Engineer: The target is MPT53, a soluble secreted antigen of Mycobacterium tuberculosis. The site is mostly loops, with some helical residues, and the binder is a 90-residue minibinder.

Target: DERLQFTATTLSGAPFDGASLQGKPAVLWFWTPWCPFCNAEAPSLSQVAAANPAVTFVGIATRADVGAMQSFVSKYNLNFTNLNDADGVIWARYNVPWQPAFVFYRADGTSTFVNNPTAAMSQDELSGRVAALTS

Starting binder: SSLFSVSKSESRKELKKKRKEYKDILIILFKAIASVNRRFIKVREAAKAGKITKEEKKARFKKLKKEDKQIYARVKIVFNALKKAEKLLQ

Folding the sequences together gives this model.
């Protein structure tokens, strides 16, 4: 997938190469720290990511100060990689119009985009979509 | 605010009407957010092309971040009201 041909910096300052996700089941989660839908989803992201180590989760945060992004990660104990996209380069690459948004990658490179403006994704729906990536 | 009040004493019909209205409002607010995001993209592109200075890019980003936060403050109010209506309809 051409959209994975990017480099970035994690919220901890480490380099990240989007190409590392090629051929693997993965979840991209696009968020901002003050978005109420993002705050509602974050506990589910934490739990489902921990329950599914075969699936790589990557959060992609924008339009906020790095300190606010880091505080959000700490608040919800998000133990998966989160990227600093403060300039919105990755967001633009995926044509994400607003947060929250998800890209669910299958190992064969196909993906599904989810961007519901009227409901936070439930833990049950997230779990089901993640389970489908490895089945 | 009383504009988005939701109470236990409201009928199921009233609650369902409010739930729909709140979802419609959220869609409008998210369209406004998409417009802010498109303007972020345009500012980044103008700076890359040398059409605005580094200082001008920074000032425009600051204004867009403020607008984004203001719209999301309204989203928060409506989101909380929607969640309350949904809980009472369970």
């Amino acid at each position: 997938d051409e959209r994975l041909q990017f480099t970035a910096t994690t919220l901890s300052g480490a380099p990240f190469d989007g190409a590392s996700l090629q051929g693997k089941p993965a979840v991209l989660w696009f968020w901002t720290p003050w978005c109420p839908f993002c705050n509602a989803e974050a506990p589910s992201l934490s739990q489902v990511a921990a329950a599914n180590p075969a699936v790589t989760f990557v959060g992609i945060a924008t339009r906020a100060d790095v300190g606010a992004m880091q505080s959000f990660v700490s608040k919800y104990n998000l133990n998966f990689t989160n990227l600093n996209d403060a300039d919105g380069v990755i967001w633009a690459r995926y044509n994400v119009p607003w947060q929250p948004a998800f890209v669910f990658y299958r190992a064969d490179g196909t993906s599904t985009f989810v961007n519901n403006p009227t409901a936070a994704m439930s833990q049950d729906e997230l779990s089901g979509r993640v389970a489908a990536l490895t089945s | 605010s009383s504009l988005f009040s939701v109470s236990k004493s409201e009928s199921r019909k009233e609650l369902k009407k409010k739930r729909k209205e709140y979802k419609d409002i959220l869609i409008i607010l998210f369209k406004a957010i998409a417009s802010v995001n498109r303007r972020f993209i345009k500012v980044r592109e103008a700076a890359k092309a040398g059409k605005i200075t580094k200082e001008e890019k920074k000032a425009r980003f600051k204004k867009l971040k403020k607008e984004d936060k203001q719209i999301y403050a309204r989203v928060k109010i409506v989101f909380n009201a929607l969640k309350k209506a949904e809980k009472l309809l369970q």

Analyst: Two binder helices face that site. All structures and outcomes here are computed predictions, and real binding may differ. Each trial modifies the working design, the best so far.

Engineer: How does Leu26→Tyr affect the bound state?

Analyst: It is predicted to be destabilised. On the first helix, leucine rests against target Phe37 and Thr118. Tyrosine hydrogen-bonds to the target's Pro117 backbone but leaves Phe37, and nearby binder residues lose contacts too. The larger ring may displace its neighbours.

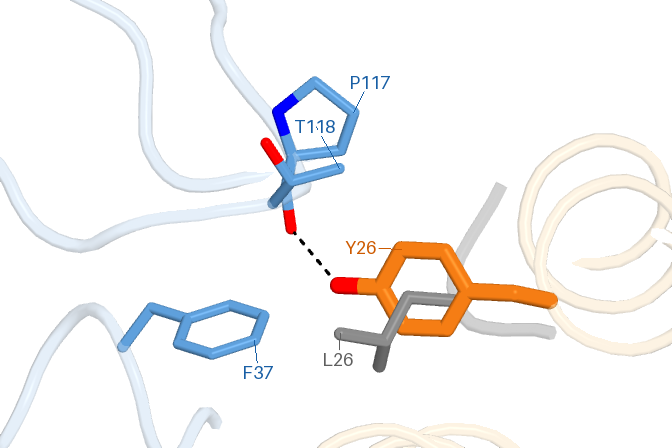
Leu26→Tyr, with the old side chain gray, the new one orange, and target Phe37, Pro117 and Thr118 blue. Each close-up shows one of several predicted models, with close polar atoms joined by dashes; some don't hold up in repeat predictions, and the text doesn't count them.

Engineer: Evaluate Phe30→His: better binder, worse, or equivalent?

Analyst: Far better, by prediction, and it becomes the working design. This first-helix position gives up target Phe37, keeps Trp98 and Pro117, and gains a hydrogen bond to the Pro117 backbone. Histidine probably suits because it combines a flat ring with a donor for a backbone carbonyl.

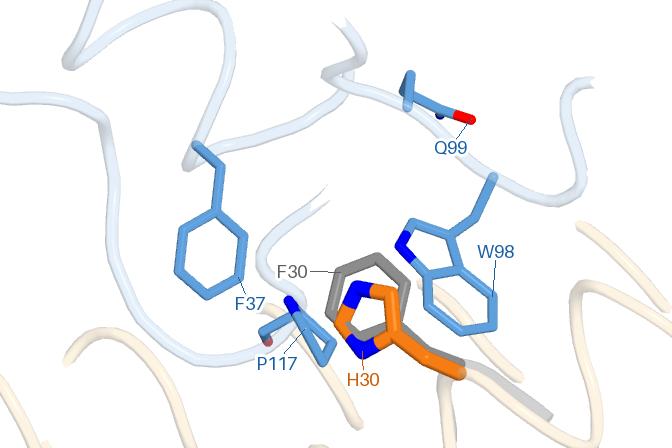
Phe30→His beside target Phe37, Trp98, Gln99 and Pro117.

Engineer: Is Asp68→Glu + Glu86→Arg a gain-of-affinity pair?

Analyst: No, predicted affinity is about unchanged, so neither second-helix swap is kept. Either acid at 68 touches target Trp34 and forms a salt bridge with Arg63. The new arginine reaches the target's Thr118 backbone, while packing elsewhere is both gained and lost.

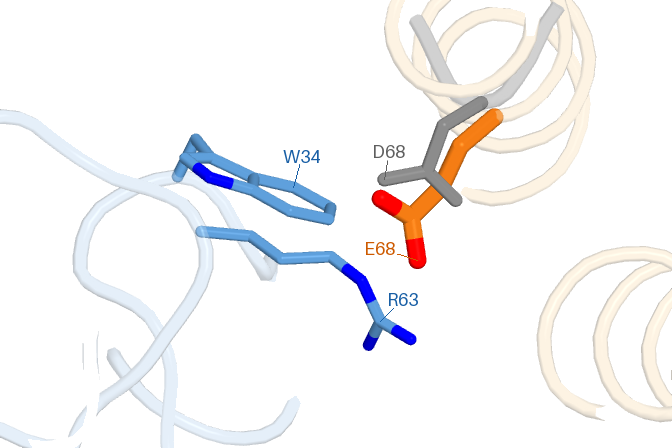
Asp68→Glu beside target Trp34 and Arg63.

Engineer: Would Glu10→Asp + Glu55→Lys + Asp68→Glu + Arg74→Lys hurt the binder's grip?

Analyst: No, binding is expected to hold steady, and the working design stays. Binder positions 10, 55 and 74 make no lasting target contact before or after, and Glu68 preserves the bridge to target Arg63.

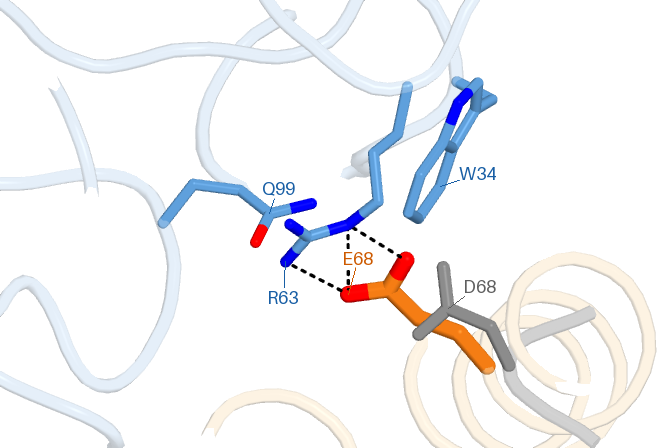
Asp68→Glu with target Trp34, Arg63 and Gln99.

Engineer: How does binding shift, if at all, with Lys65→Gln + Glu86→Arg?

Analyst: It hardly shifts in the prediction, so neither is adopted. Both original residues lack a steady partner. Gln65, on the second helix, now leans on target Arg63, and Arg86 bonds to the target's Thr118 backbone. Lost packing against target Pro36 and Phe37 may offset those additions.

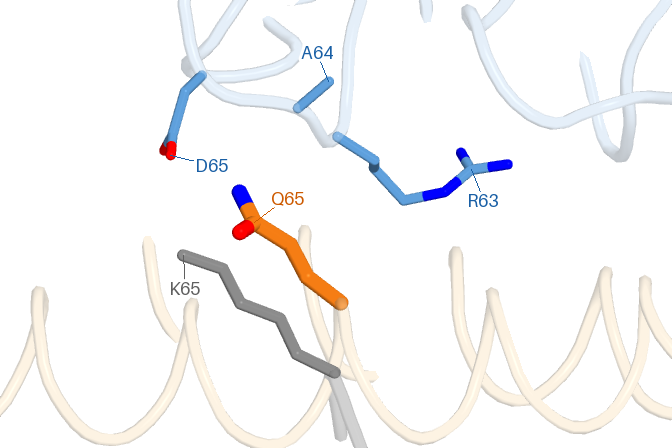
Lys65→Gln near target Arg63, Ala64 and Asp65.

Engineer: Does His30→Trp + Ile41→Phe make the binder stickier?

Analyst: No, far less sticky, as modelled. Tryptophan keeps the bond to target Pro117 and touches more of the site, while either residue at 41 meets target Ala92. However, binder Asp68 loses its bridge to target Arg63, and binder Tyr72 leaves target Trp34. Extra bulk on the first helix may unseat the second, though neither swap can be singled out.

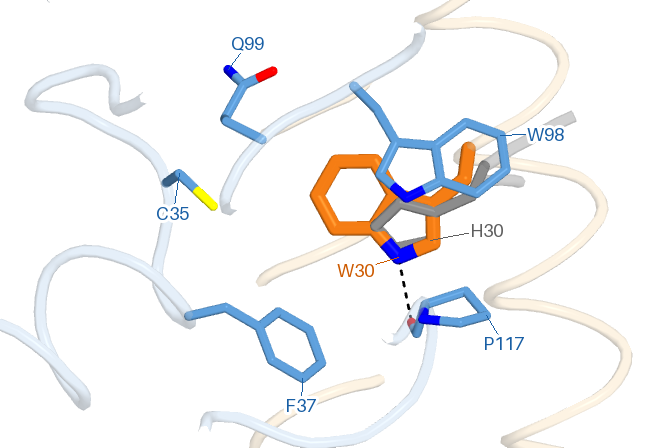
His30→Trp among target Cys35, Phe37, Trp98, Gln99 and Pro117.

Engineer: What does His30→Asp + Lys31→Ile + Asn37→Ser + Phe79→Met do to the bound state?

Analyst: It is predicted to be greatly destabilised, with no reliable placement of the binder. The swaps replace His30 and Asn37, which bond to the target's backbone, and Phe79, which covers target Pro36 and Phe37. Binder Lys31 only grazes the target. Losing several anchors together is a plausible cause.

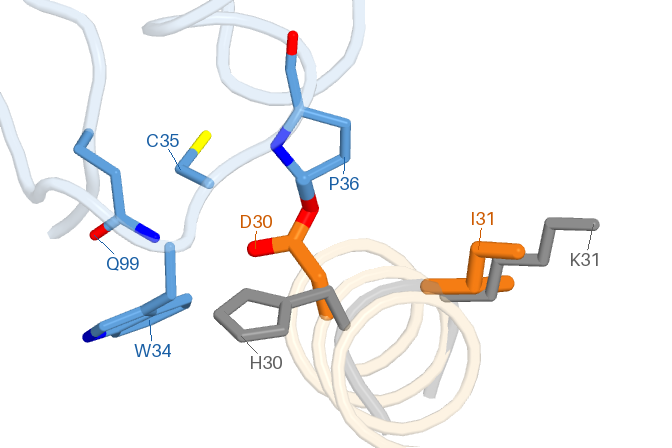
His30→Asp + Lys31→Ile, with the old binder overlaid on the new pose, near target Trp34, Cys35, Pro36 and Gln99.

Engineer: Is His30→Arg + Tyr72→Ile better, worse, or equivalent?

Analyst: Equivalent, by prediction, so the working design stands. Arginine retains histidine's contacts and adds bonds to the backbone of target Gln99 and Asn116. Isoleucine, on the second helix, keeps target Trp34 and Cys35 but loses Gln99. The swaps could each be neutral or could cancel.

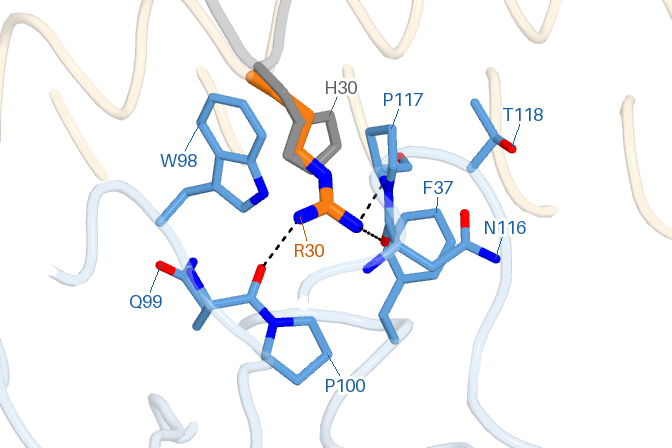
His30→Arg among target Phe37, Trp98, Gln99, Asn116 and Pro117.

Engineer: Is Asn37→Asp a gain-of-affinity swap?

Analyst: No, it reduces predicted affinity. This first-helix asparagine hydrogen-bonds to target Arg63 and the backbone of Val96 and Pro97. Aspartate makes a salt bridge with that arginine but loses the backbone bonds. It has no amide to donate to carbonyls, which seems to matter more than the charge pairing.

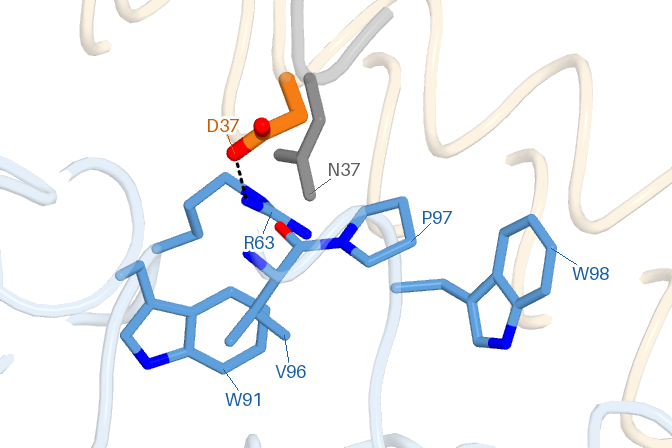
Asn37→Asp beside target Arg63, Val96 and Pro97.

Engineer: Would Ile27→Phe + Ala34→Met hurt the grip?

Analyst: Yes, binding is expected to weaken greatly, and no dependable pose emerges. In the working design, Ile27 touches target Thr118, and Ala34 nestles against target Pro97 and Trp98. Both first-helix swaps add bulk, so crowding is plausible, but their effects cannot be separated.

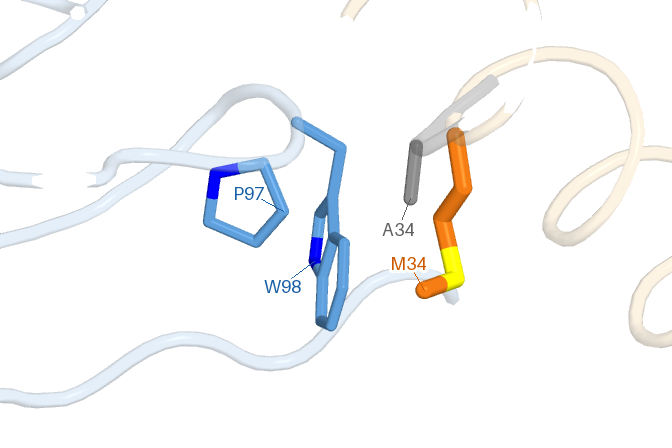
Ala34→Met beside target Pro97 and Trp98.

Engineer: Can you tell me how binding shifts with Arg44→Asp?

Analyst: Computed binding stays about level, and the swap is not kept. The first-helix arginine bonds to the target's Asp87 backbone and touches Val89, whereas aspartate has no steady partner. Those contacts appear dispensable.

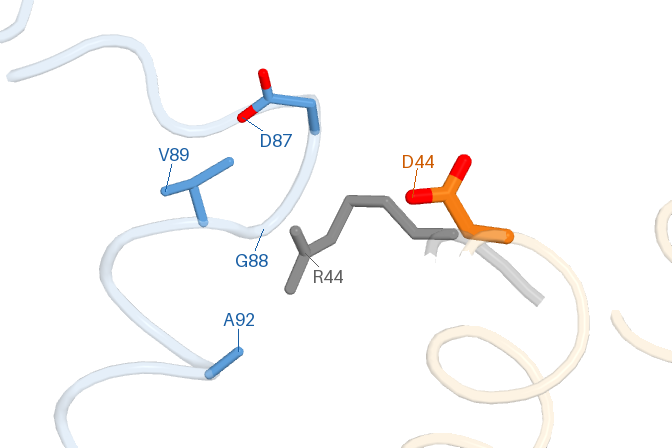
Arg44→Asp near target Asp87, Gly88, Val89 and Ala92.

Engineer: Does Ile27→Leu make it stickier?

Analyst: No, about equally sticky in the prediction, so isoleucine stays. Leucine, similarly sized and hydrophobic, keeps target Thr118 and adds Pro117 without evident benefit.

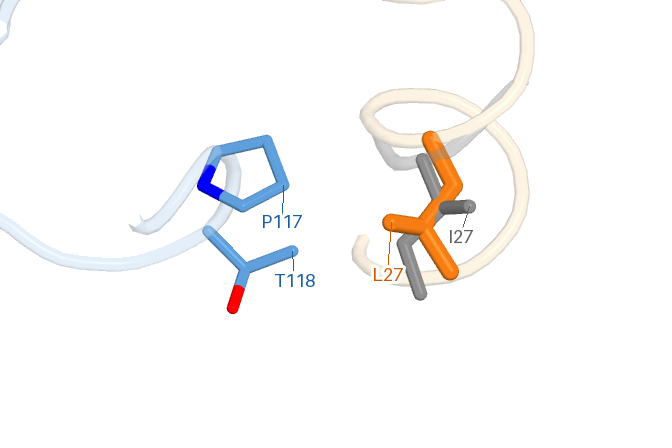
Ile27→Leu beside target Pro117 and Thr118.

Engineer: How would you characterise the bound state with His30→Arg + Ala34→Asp?

Analyst: Greatly destabilised, as modelled. Arginine makes the same contacts as in its earlier, neutral trial, so suspicion falls on aspartate, although it is not isolated. It takes alanine's place against target Pro97 and Trp98, probably burying a charge without a partner. Binder Val75 and Phe79 also lose target Pro36.

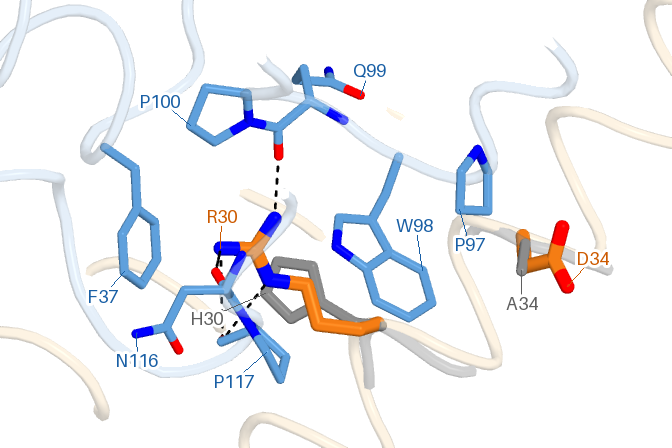
His30→Arg + Ala34→Asp among target Phe37, Pro97, Trp98 and Pro117.

Engineer: Evaluate Lys48→Asp + Glu55→Lys + Lys65→Gln + Glu86→Arg.

Analyst: A better binder, by prediction, and all four join the working design. From positions previously without steady contacts, Gln65 meets target Arg63 and Ala64, and Arg86 bonds to the target's Thr118 backbone. That pair alone is neutral, which suggests a contribution from 48 or 55. Neither holds any target contact, so the contacts don't fully explain the gain.

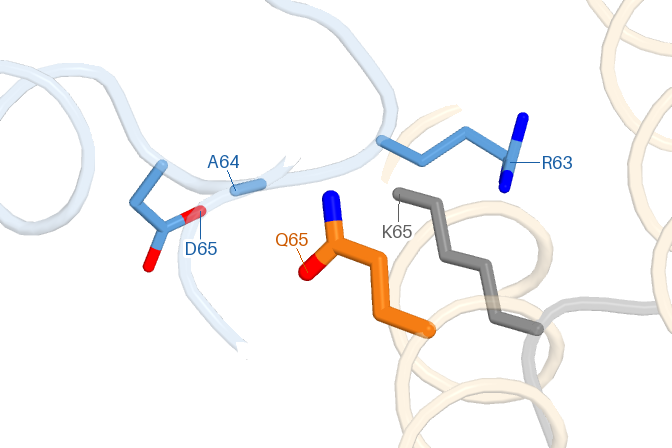
Lys65→Gln with target Arg63, Ala64 and Asp65.

Engineer: Does Asp68→Glu + Tyr72→Asn bring a gain in affinity?

Analyst: Yes, predicted affinity improves, and both are carried forward. Glutamate keeps the bridge to target Arg63 and adds a hydrogen bond to Gln99. Asparagine still touches target Trp34 and Pro36 but gives up tyrosine's bonds to Thr32, Arg63 and Gln99. Earlier trials containing Glu68 are neutral, so perhaps the smaller neighbour gives it room, though the rest of the design has changed too.

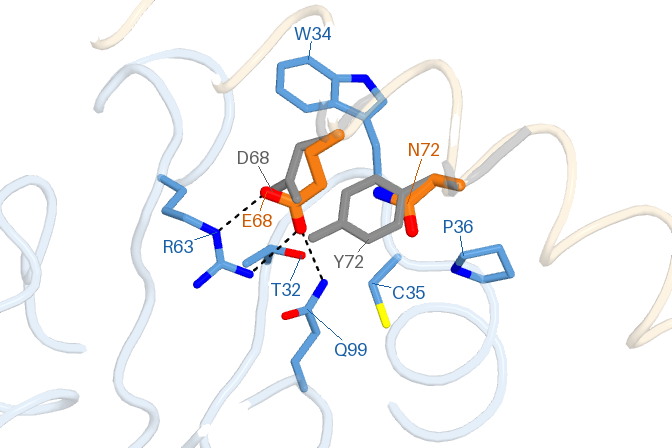
Asp68→Glu + Tyr72→Asn among target Trp34, Pro36, Arg63 and Gln99.

Engineer: Would His30→Thr + Ala34→Phe + Phe40→Glu + Arg86→Gln hurt the grip?

Analyst: Yes, predicted binding weakens greatly, and the pose becomes too uncertain to read. His30 and Arg86, both bonded to the target's backbone, are replaced, and a large ring takes Ala34's snug spot. An acid also replaces Phe40, which lies against target Arg63, Ala86 and Asp87. Any of these could contribute.

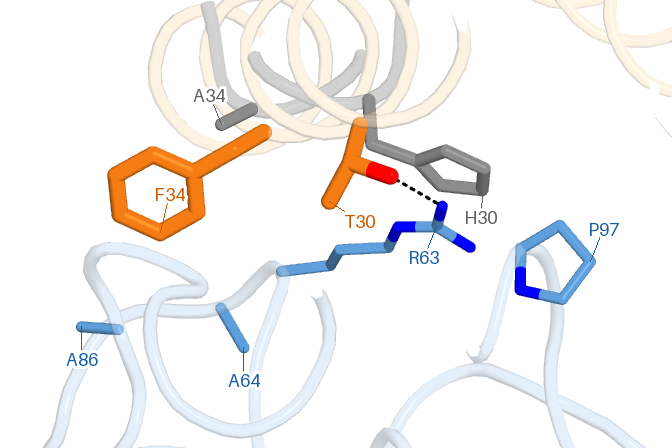
His30→Thr + Ala34→Phe, with the old binder overlaid on the new pose, near target Arg63, Ala64, Ala86 and Pro97.

Engineer: Which design comes out best overall?

Analyst: The one carrying Phe30→His + Lys48→Asp + Glu55→Lys + Lys65→Gln + Asp68→Glu + Tyr72→Asn + Glu86→Arg. It is predicted to bind far better than the start, with a confidently modelled interface.

Final binder: SSLFSVSKSESRKELKKKRKEYKDILIILHKAIASVNRRFIKVREAADAGKITKKEKKARFKKLQKEEKQINARVKIVFNALKKARKLLQ

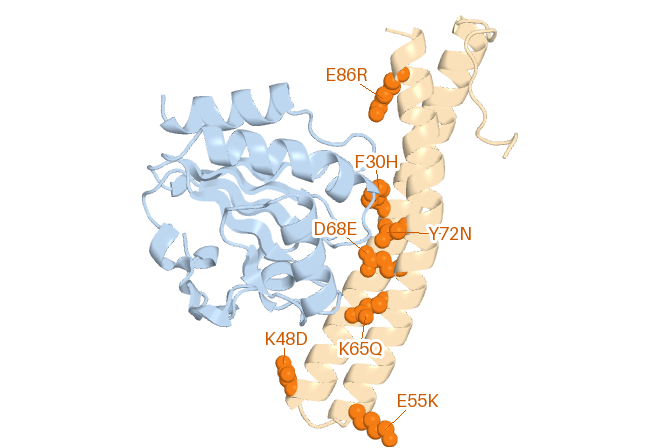
The final complex, with the target pale blue, the binder pale orange and side chains that differ from the start as orange spheres.

Engineer: What does this target want from a binder?

Analyst: On the first helix, the predictions favor hydrogen-bond donors facing the target's backbone: a compact histidine at 30 for target Pro117, and asparagine at 37 for target Val96. Between them they favor a small alanine at 34, against target Pro97 and Trp98. Hydrophobic Leu26, Val75 and Phe79 on the binder cover target Phe37.

On the second helix, they favor glutamate at 68 for target Arg63, paired with asparagine at 72. Binder Gln65 and Arg86 are favored only together with the charge swaps at 48 and 55.

They argue against tyrosine at 26, aspartate at 37 and, from combined swaps only, tryptophan at 30 and bulk or charge at 34. Extra contacts alone do not reliably improve predicted binding, especially when existing ones are lost.